# Fitting a minibinder to a Mucilaginibacter lysozyme

A phenylalanine sits on a helix of this Mucilaginibacter lysozyme, offering a hydrophobic ring in a site bordered by charged side chains. Facing it is a 72-residue helical minibinder.

Target sequence: MVKRQRRDAGVWTIGYGSIRYHDGKQVKPGDQLASEVQADALFRNTMGQYEDAVNQAVKVPLTQNQFDALVSFTYNEGTGALQGSTLLVKLNEKNYTEAAAHFLAWDKITDPKTGNKIICDTLVQRRREESQLFLAA

Starting binder: MTKEELRRKLKRQARLYVLLKILEYRESGKELTEEEFEDYVKEAMRPVREKAGATDEDYEEFLKEMKKLKKV

The predicted pose of the binder on its target:
């Protein structure tokens, strides 16, 4: 299942991560891979909407790497996040370097205990990798 | 849409699928084995082969591209 909002530090548990079947038999690597492939097929079926969102929002030329980084960002954060981002504003001004830097602003989750925004280390890493891909043009 | 246009679209989606798998493994700290990686590449290319006529040469070229992407 594809989630538009991050949950549980960005981890989705669709059909794997559980160690044992209902009858107590251990899940084998092949079982996890098959289940993950099914979830990924559902993900691929929805990929077009994120590609479309990037194509509609961005008014300047993109390299393949820049496009992929933006689609990854949009899939992970949602189309609303892209549309409302300073990243997009800078990008549409042809400020590619500034746009790359603004991936890094998207590093927080809402703490379910307090409701406050807190920095999530896995998002920090993901944003850095998306920014690096964007700059690897 | 022409068959070539469909092939390009499906290859782009295949590339994104593999990219996101690489990122997910890095985020989780899980090791992405060569067998798992090649399985993902194979699955990514399945629609391109079945719907748009990608050849074995297309697959081998795509695999090389995905190995380069994995290093980024």
């Amino acid at each position: 299942m594809v989630k538009r909002q991050r949950r549980d530090a960005g981890v989705w548990t669709i059909g794997y991560g559980s160690i044992r079947y209902h009858d107590g038999k251990q899940v084998k690597p092949g079982d996890q891979l098959a289940s993950e492939v099914q979830a990924d097929a559902l993900f691929r079926n929805t990929m077009g909407q994120y590609e479309d969102a990037v194509n509609q929002a961005v008014k300047v030329p993109l390299t393949q790497n820049q496009f992929d980084a933006l689609v990854s960002f949009t899939y992970n954060e949602g189309t609303g996040a892209l549309q409302g981002s300073t990243l997009l504003v800078k990008l549409n001004e042809k400020n590619y370097t500034e746009a790359a830097a603004h991936f890094l602003a998207w590093d927080k989750i809402t703490d379910p205990k307090t409701g406050n925004k807190i920095i999530c280390d896995t998002l920090v890493q993901r944003r850095r990798e998306e920014s690096q891909l964007f700059l690897a043009a | 849409m022409t068959k070539e246009e469909l092939r390009r679209k499906l290859k782009r989606q295949a590339r994104l699928y593999v990219l996101l798998k690489i990122l997910e493994y890095r985020e989780s700290g899980k090791e992405l084995t060569e067998e798992e990686f090649e399985d993902y590449v194979k699955e990514a290319m399945r629609p391109v082969r079945e719907k748009a006529g990608a050849t074995d040469e297309d697959y081998e070229e795509f695999l090389k591209e995905m190995k380069k992407l994995k290093k980024v």

That phenylalanine is the target's F43. The starting binder lays its first helix across the site, with Y17 and L20 against the ring, while its R15, R26 and E27 form salt bridges with target D68, E129 and R126, respectively.

Every structure here, and every verdict on whether binding rises, falls or holds, is computed rather than measured. Each mutant is compared with the parent, meaning the best design so far.

## K70Y

Which binds more strongly, K70Y or the starting design? The mutant, by a wide predicted margin.

Position 70 lies on the binder's third helix, and neither lysine nor tyrosine keeps a contact with the target. The binder shifts, bringing Y17 against target M47 and L19 against target S72, while its R12 moves from target F67 to Q64. The contacts do not readily explain so large a gain. K70Y is carried forward.

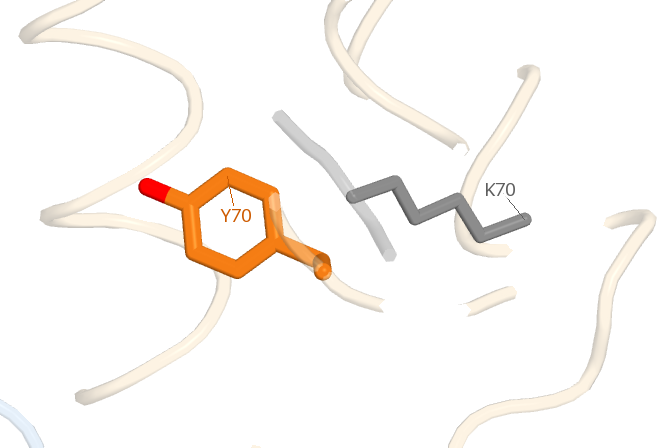
K70Y, with the old side chain gray and the new one orange; target residues, blue in close-ups, are too distant to appear here. These views use one predicted model apiece and draw its polar contacts as dashes; some don't hold up in repeat predictions, and the text doesn't count them.

## E43P

Does E43P help or hurt binding? It is predicted to hurt badly.

In the parent, E43 on the second helix makes a backbone hydrogen bond to target R44. Proline only grazes target D40, and the binder moves, losing hydrogen bonds from Q13 to target E51 and from Y17 to target D40. Proline lacks a backbone NH and tends to bend helices, which may be the cause. The parent stays.

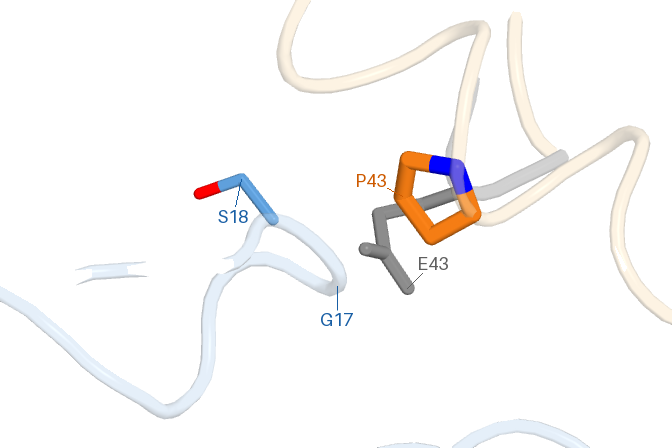
E43P near target G17 and S18, with the old binder laid onto the new pose.

## L20V+E24A

Does L20V+E24A leave binding unchanged? No, predicted binding goes down.

Both positions are on the first helix. L20 nestles among target F43, M47, S72 and Y75, whereas valine keeps only F43 of these and picks up target Y16. Alanine gives up E24's faint touch on target R126. Valine's shorter reach is the likelier problem, though the substitutions are not separated. Neither is kept.

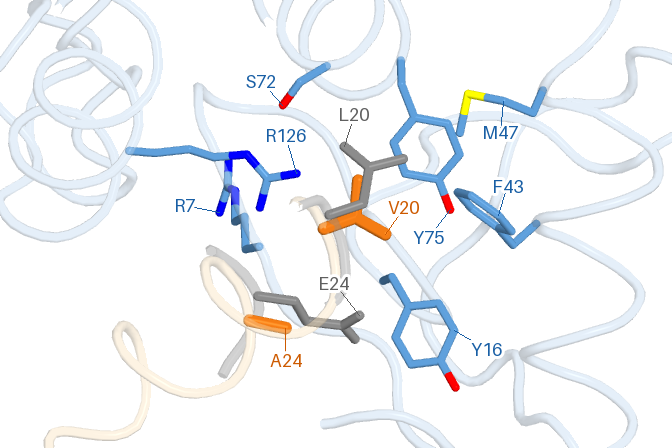
L20V+E24A, with target residues including Y16, F43, M47, S72, Y75 and R126.

## L20T+E24S

What's the likely effect of L20T+E24S? A loss in binding is expected.

Like valine, threonine meets target Y16 and F43 but lets go of M47, S72 and Y75. Serine only brushes target V2 and Y16. A new hydrogen bond from binder K21 to target Y16 apparently cannot make up for an underfilled patch, and the parent is retained.

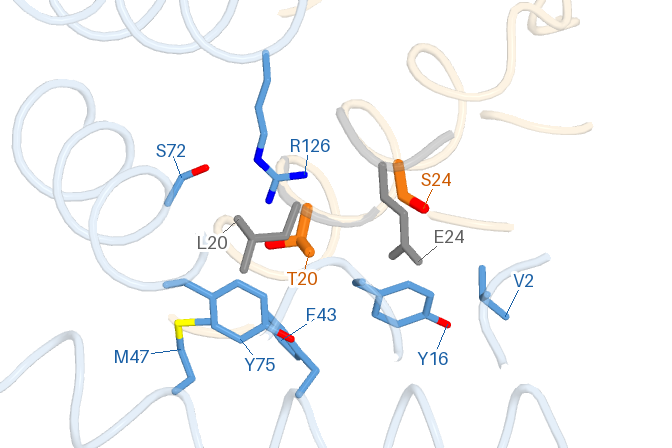
L20T+E24S, with target residues including V2, Y16, F43, M47 and Y75.

## Q13F+L20F

Might Q13F+L20F make this a weaker binder? It is predicted to be stronger, in fact.

On the first helix, Q13 trades its hydrogen bond to target E51 for a ring lying against target F43, R44 and M47. F20 keeps leucine's partners, target F43, M47, S72 and Y75. The binder also repositions, and its R46 pairs with target E36.

Both new rings touch the target's F43 and M47, so better burial of that hydrophobic surface is a plausible explanation. Neither substitution can claim the gain alone, and both join the parent.

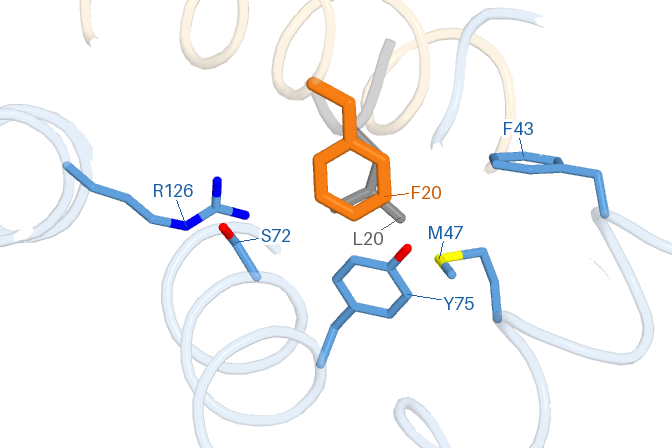
L20F among target F43, M47, S72, Y75 and R126.

## F13A+F20I

How does F13A+F20I rank against the parent? The parent is predicted to bind far more strongly.

Alanine loses F13's hold on target F43, R44 and M47. Isoleucine still reaches target F43, S72 and Y75 but misses M47, and the pose changes. Removing both rings probably leaves the hydrophobic center poorly covered, so the phenylalanines stay.

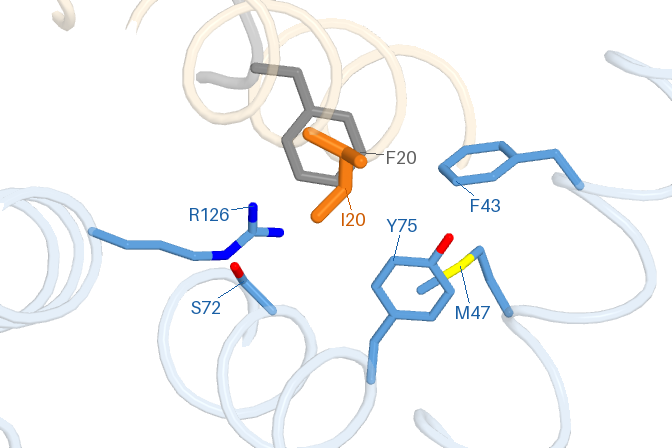
F20I among target F43, M47, S72, Y75 and R126.

## R15N+K51H

Is R15N+K51H a help or a hindrance? A severe hindrance to modelled binding.

R15, on the first helix, rests against target Q64, hydrogen-bonds to N65 and forms a salt bridge with D68. The short, neutral asparagine scarcely reaches D68. On the second helix, histidine removes K51's close approach to the like-charged target R44. That ought to be harmless, so suspicion falls on the lost arginine. The pair is dropped.

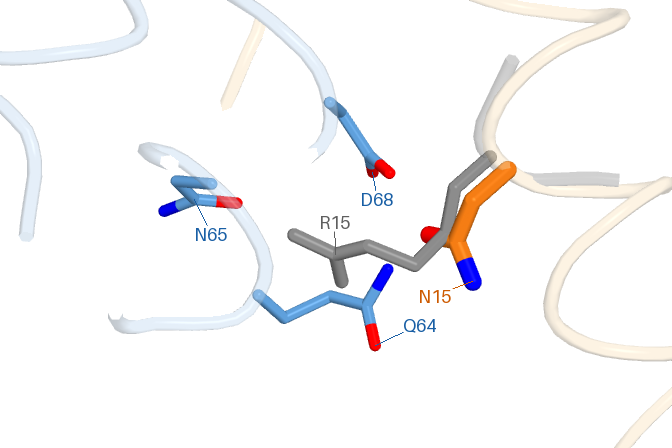
R15N beside target Q64, N65 and D68.

## L16F

Does binding stay the same with L16F? No, it is predicted to fall.

L16 sits on the first helix against target F43, M47, D68 and V71. Phenylalanine keeps them all and adds target E51, but the binder shifts. Leucine may already fill this space, leaving a rigid ring to nudge the helix out of place. L16 is retained.

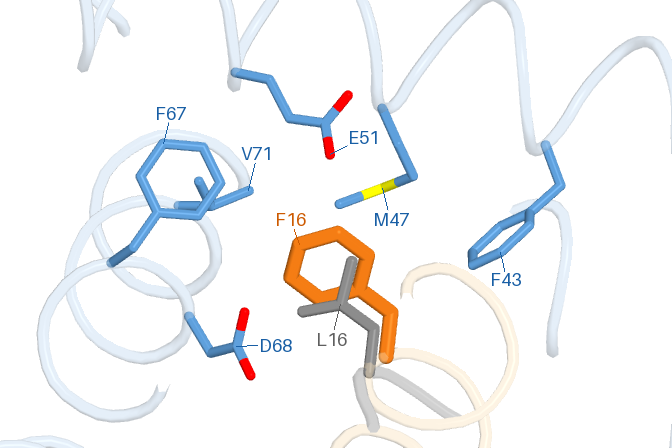
L16F among target F43, M47, E51, F67, D68 and V71.

## F13M

What should we expect from F13M? No real change in predicted binding.

Methionine keeps the contacts with target R44 and M47 while losing F43. A flexible hydrophobic chain seems able to stand in for the ring, suggesting that aromaticity is optional here. With no gain, the parent keeps F13.

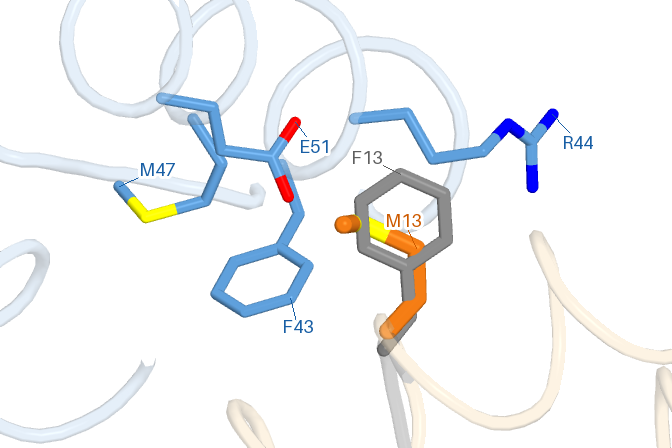
F13M beside target F43, R44, M47 and E51.

## Y17R

Could Y17R weaken the binder? On the contrary, predicted binding improves.

In this parent, Y17 only skims target F43. Arginine lies against both Y16 and F43 of the target, although the bridge from binder R46 to target E36 disappears. Arginine's long chain and flat, positive tip suit aromatic neighbors, which may explain the gain. Y17R is carried forward.

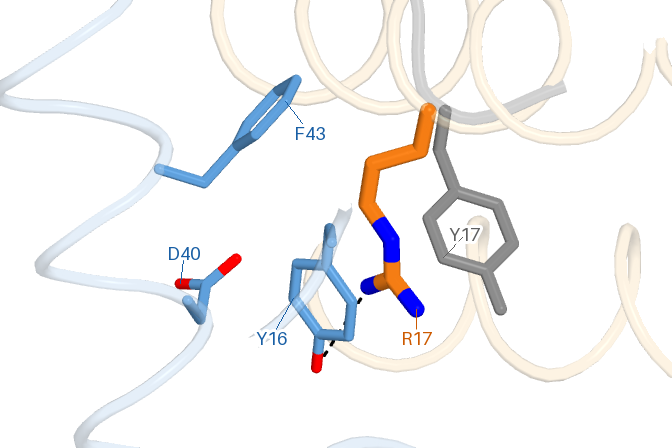
Y17R beside target Y16, D40 and F43.

## E24Q

Does E24Q cost us anything? No, computed binding holds.

The binder's E24 now forms a salt bridge with target R6, while the similarly sized but neutral glutamine finds no lasting partner. The bridge seems to contribute little, perhaps because water competes well for those charges. The parent is unchanged.

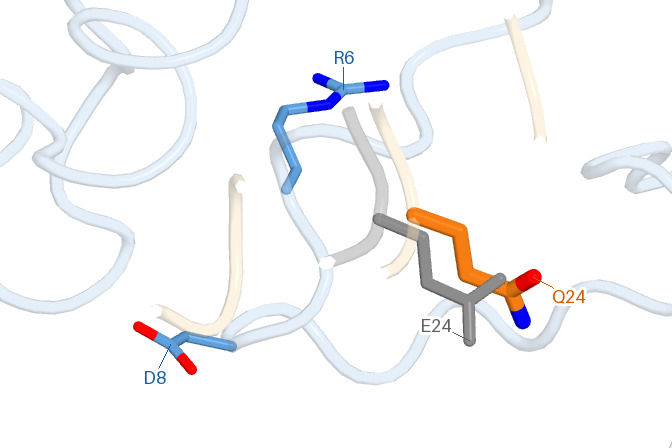
E24Q near target R6 and D8.

## E27S

Which is the stronger binder, E27S or the parent? Neither; they are predicted to be about equal.

E27, on the first helix, touches target T122 and bridges to R126, but also sits near the target's negative D8. Serine keeps only T122. Losing an attraction and a repulsion together may roughly cancel out. E27 stays.

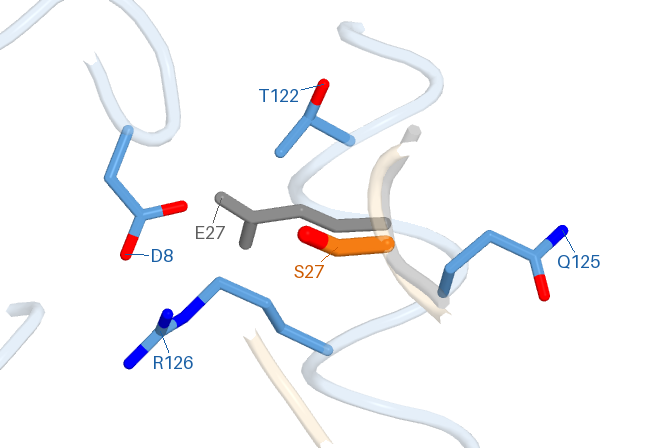
E27S near target D8, T122, Q125 and R126.

## R15S

Does R15S hurt or help? It hurts predicted binding greatly.

Serine makes only glancing contact with target Q64 and D68, so the salt bridge to D68 and hydrogen bond to N65 are gone. Binder F13 also slips off target M47. This time the substitution stands alone, which points to a need for arginine's reach and charge and fits the R15N+K51H result. R15 remains.

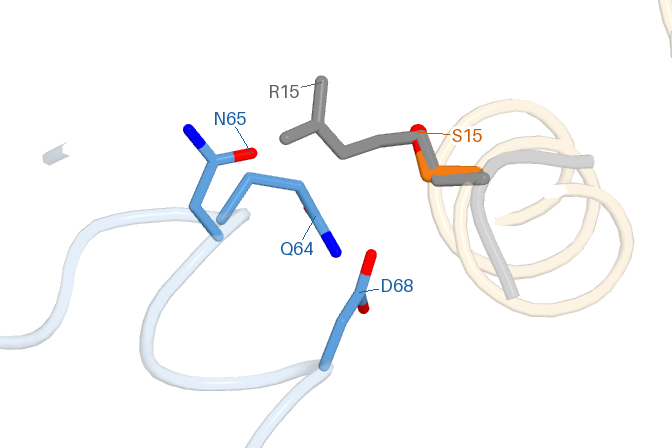
R15S beside target Q64, N65 and D68.

## R17F+E43N

Is binding unaffected by R17F+E43N? No, the prediction is for a drop.

Phenylalanine keeps R17's contact with target F43 but loses target Y16. Binder position 43 has no stable contact before or after. Since tyrosine also does less well than arginine at position 17, the ring is the likelier cause, though an effect of asparagine on the second helix cannot be excluded. Neither is adopted.

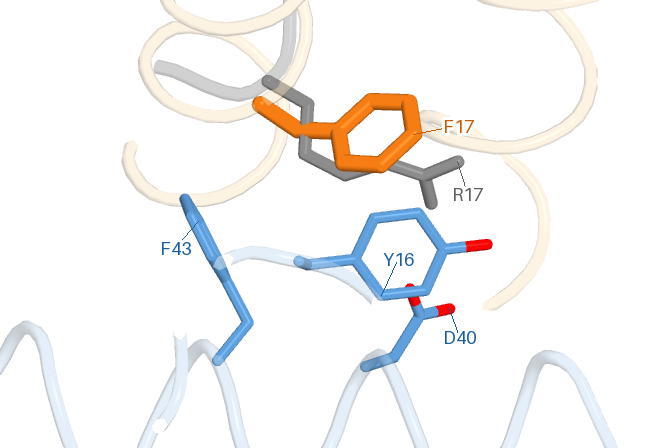
R17F beside target Y16, D40 and F43.

## L10E+R12E

What is L10E+R12E likely to do? Very little to predicted binding.

Both positions are on the first helix. R12 lies against target Q64 and F67 and bridges to E51; glutamate loses these contacts and puts a like charge near E51. Meanwhile, E10 turns leucine's slight touch on target R44 into a salt bridge, and binder K9 takes over the pairing with target E51. The new bridges may offset the losses. The parent stands.

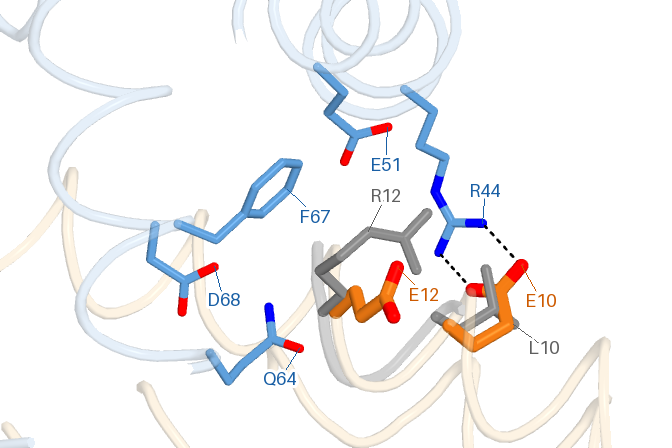
L10E+R12E near target R44, E51, Q64, F67 and D68.

## R12H+L19E

Would R12H+L19E give a weaker binder? Yes, it is predicted to be much weaker.

In the parent, R12 pairs with target E51, and L19, further along the same helix, rests on target L133. The mutant cannot be placed reliably on the target, so its contacts are unknown. Because R12 proves replaceable alongside L10E, a charge at the hydrophobic L19 contact is a reasonable but unproven suspect. Both substitutions are discarded.

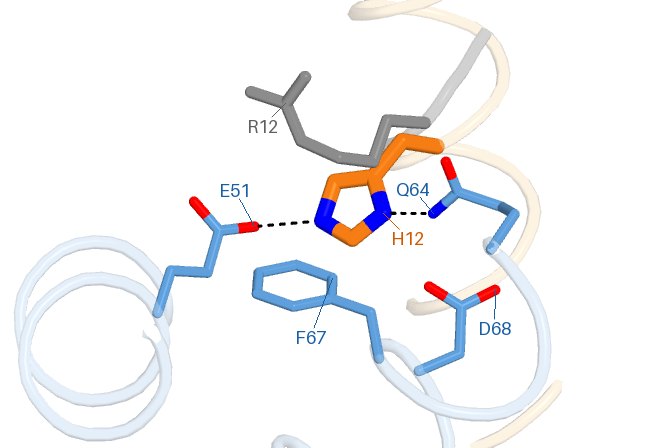
R12H with target E51, Q64, F67 and D68.

## R26W+L69W

Is there a price for R26W+L69W? Yes, a large loss of predicted binding.

R26, on the first helix, lies along target Q125 and bridges to E129. L69, on the third, touches target N65 and L133. Tryptophan removes the charge at one position and adds bulk at both, but this mutant's placement is too uncertain to show what matters. The parent is kept.

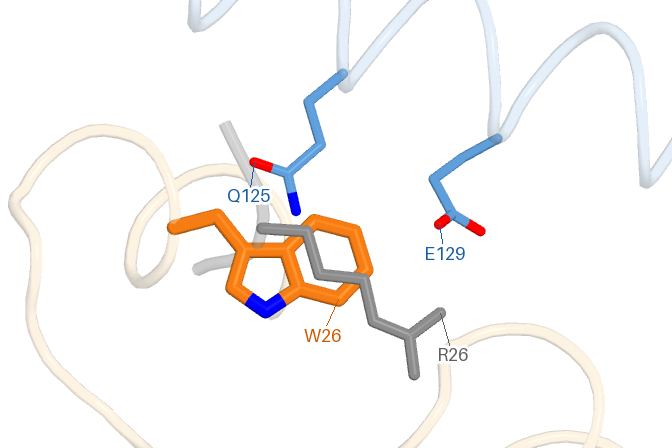
R26W with target Q125 and E129.

## The resulting design: Q13F+Y17R+L20F+K70Y

The best design overall carries Q13F+Y17R+L20F+K70Y. It is predicted to bind far better than the start, and its interface is modelled with confidence.

Final binder: MTKEELRRKLKRFARLRVLFKILEYRESGKELTEEEFEDYVKEAMRPVREKAGATDEDYEEFLKEMKKLYKV

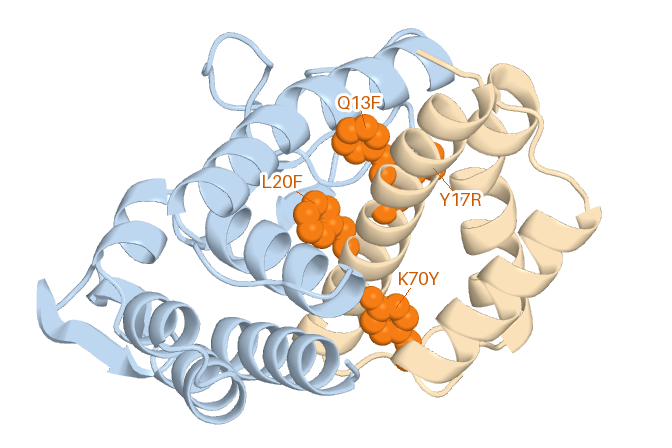
The whole final complex, with the target pale blue, the binder pale orange and the side chains of Q13F+Y17R+L20F+K70Y as orange spheres.

## What this target wants from a binder

The predictions favor a helix that covers target F43 and M47 with well-fitted hydrophobic side chains: phenylalanine or methionine at binder position 13, leucine at 16, and a large residue such as phenylalanine at 20. They favor arginine at 17, against target Y16 and F43, and strongly favor arginine at 15, where it meets target Q64, N65 and D68. Tyrosine at binder position 70 is also strongly preferred to lysine, for reasons the contacts leave unclear.

On the less direct evidence of paired substitutions, they support keeping binder L19 and L69 against target L133, and binder R26 opposite target E129. Binder positions 24 and 27 tolerate neutral polar residues, and 10 and 12 accept glutamates together.

The changes to avoid, by these predictions, are short side chains at binder position 15, a phenylalanine at 16 and a proline at 43. Every mutant with a beta-branched residue at 20 (valine, threonine or isoleucine) also fares worse, though each carries a second substitution.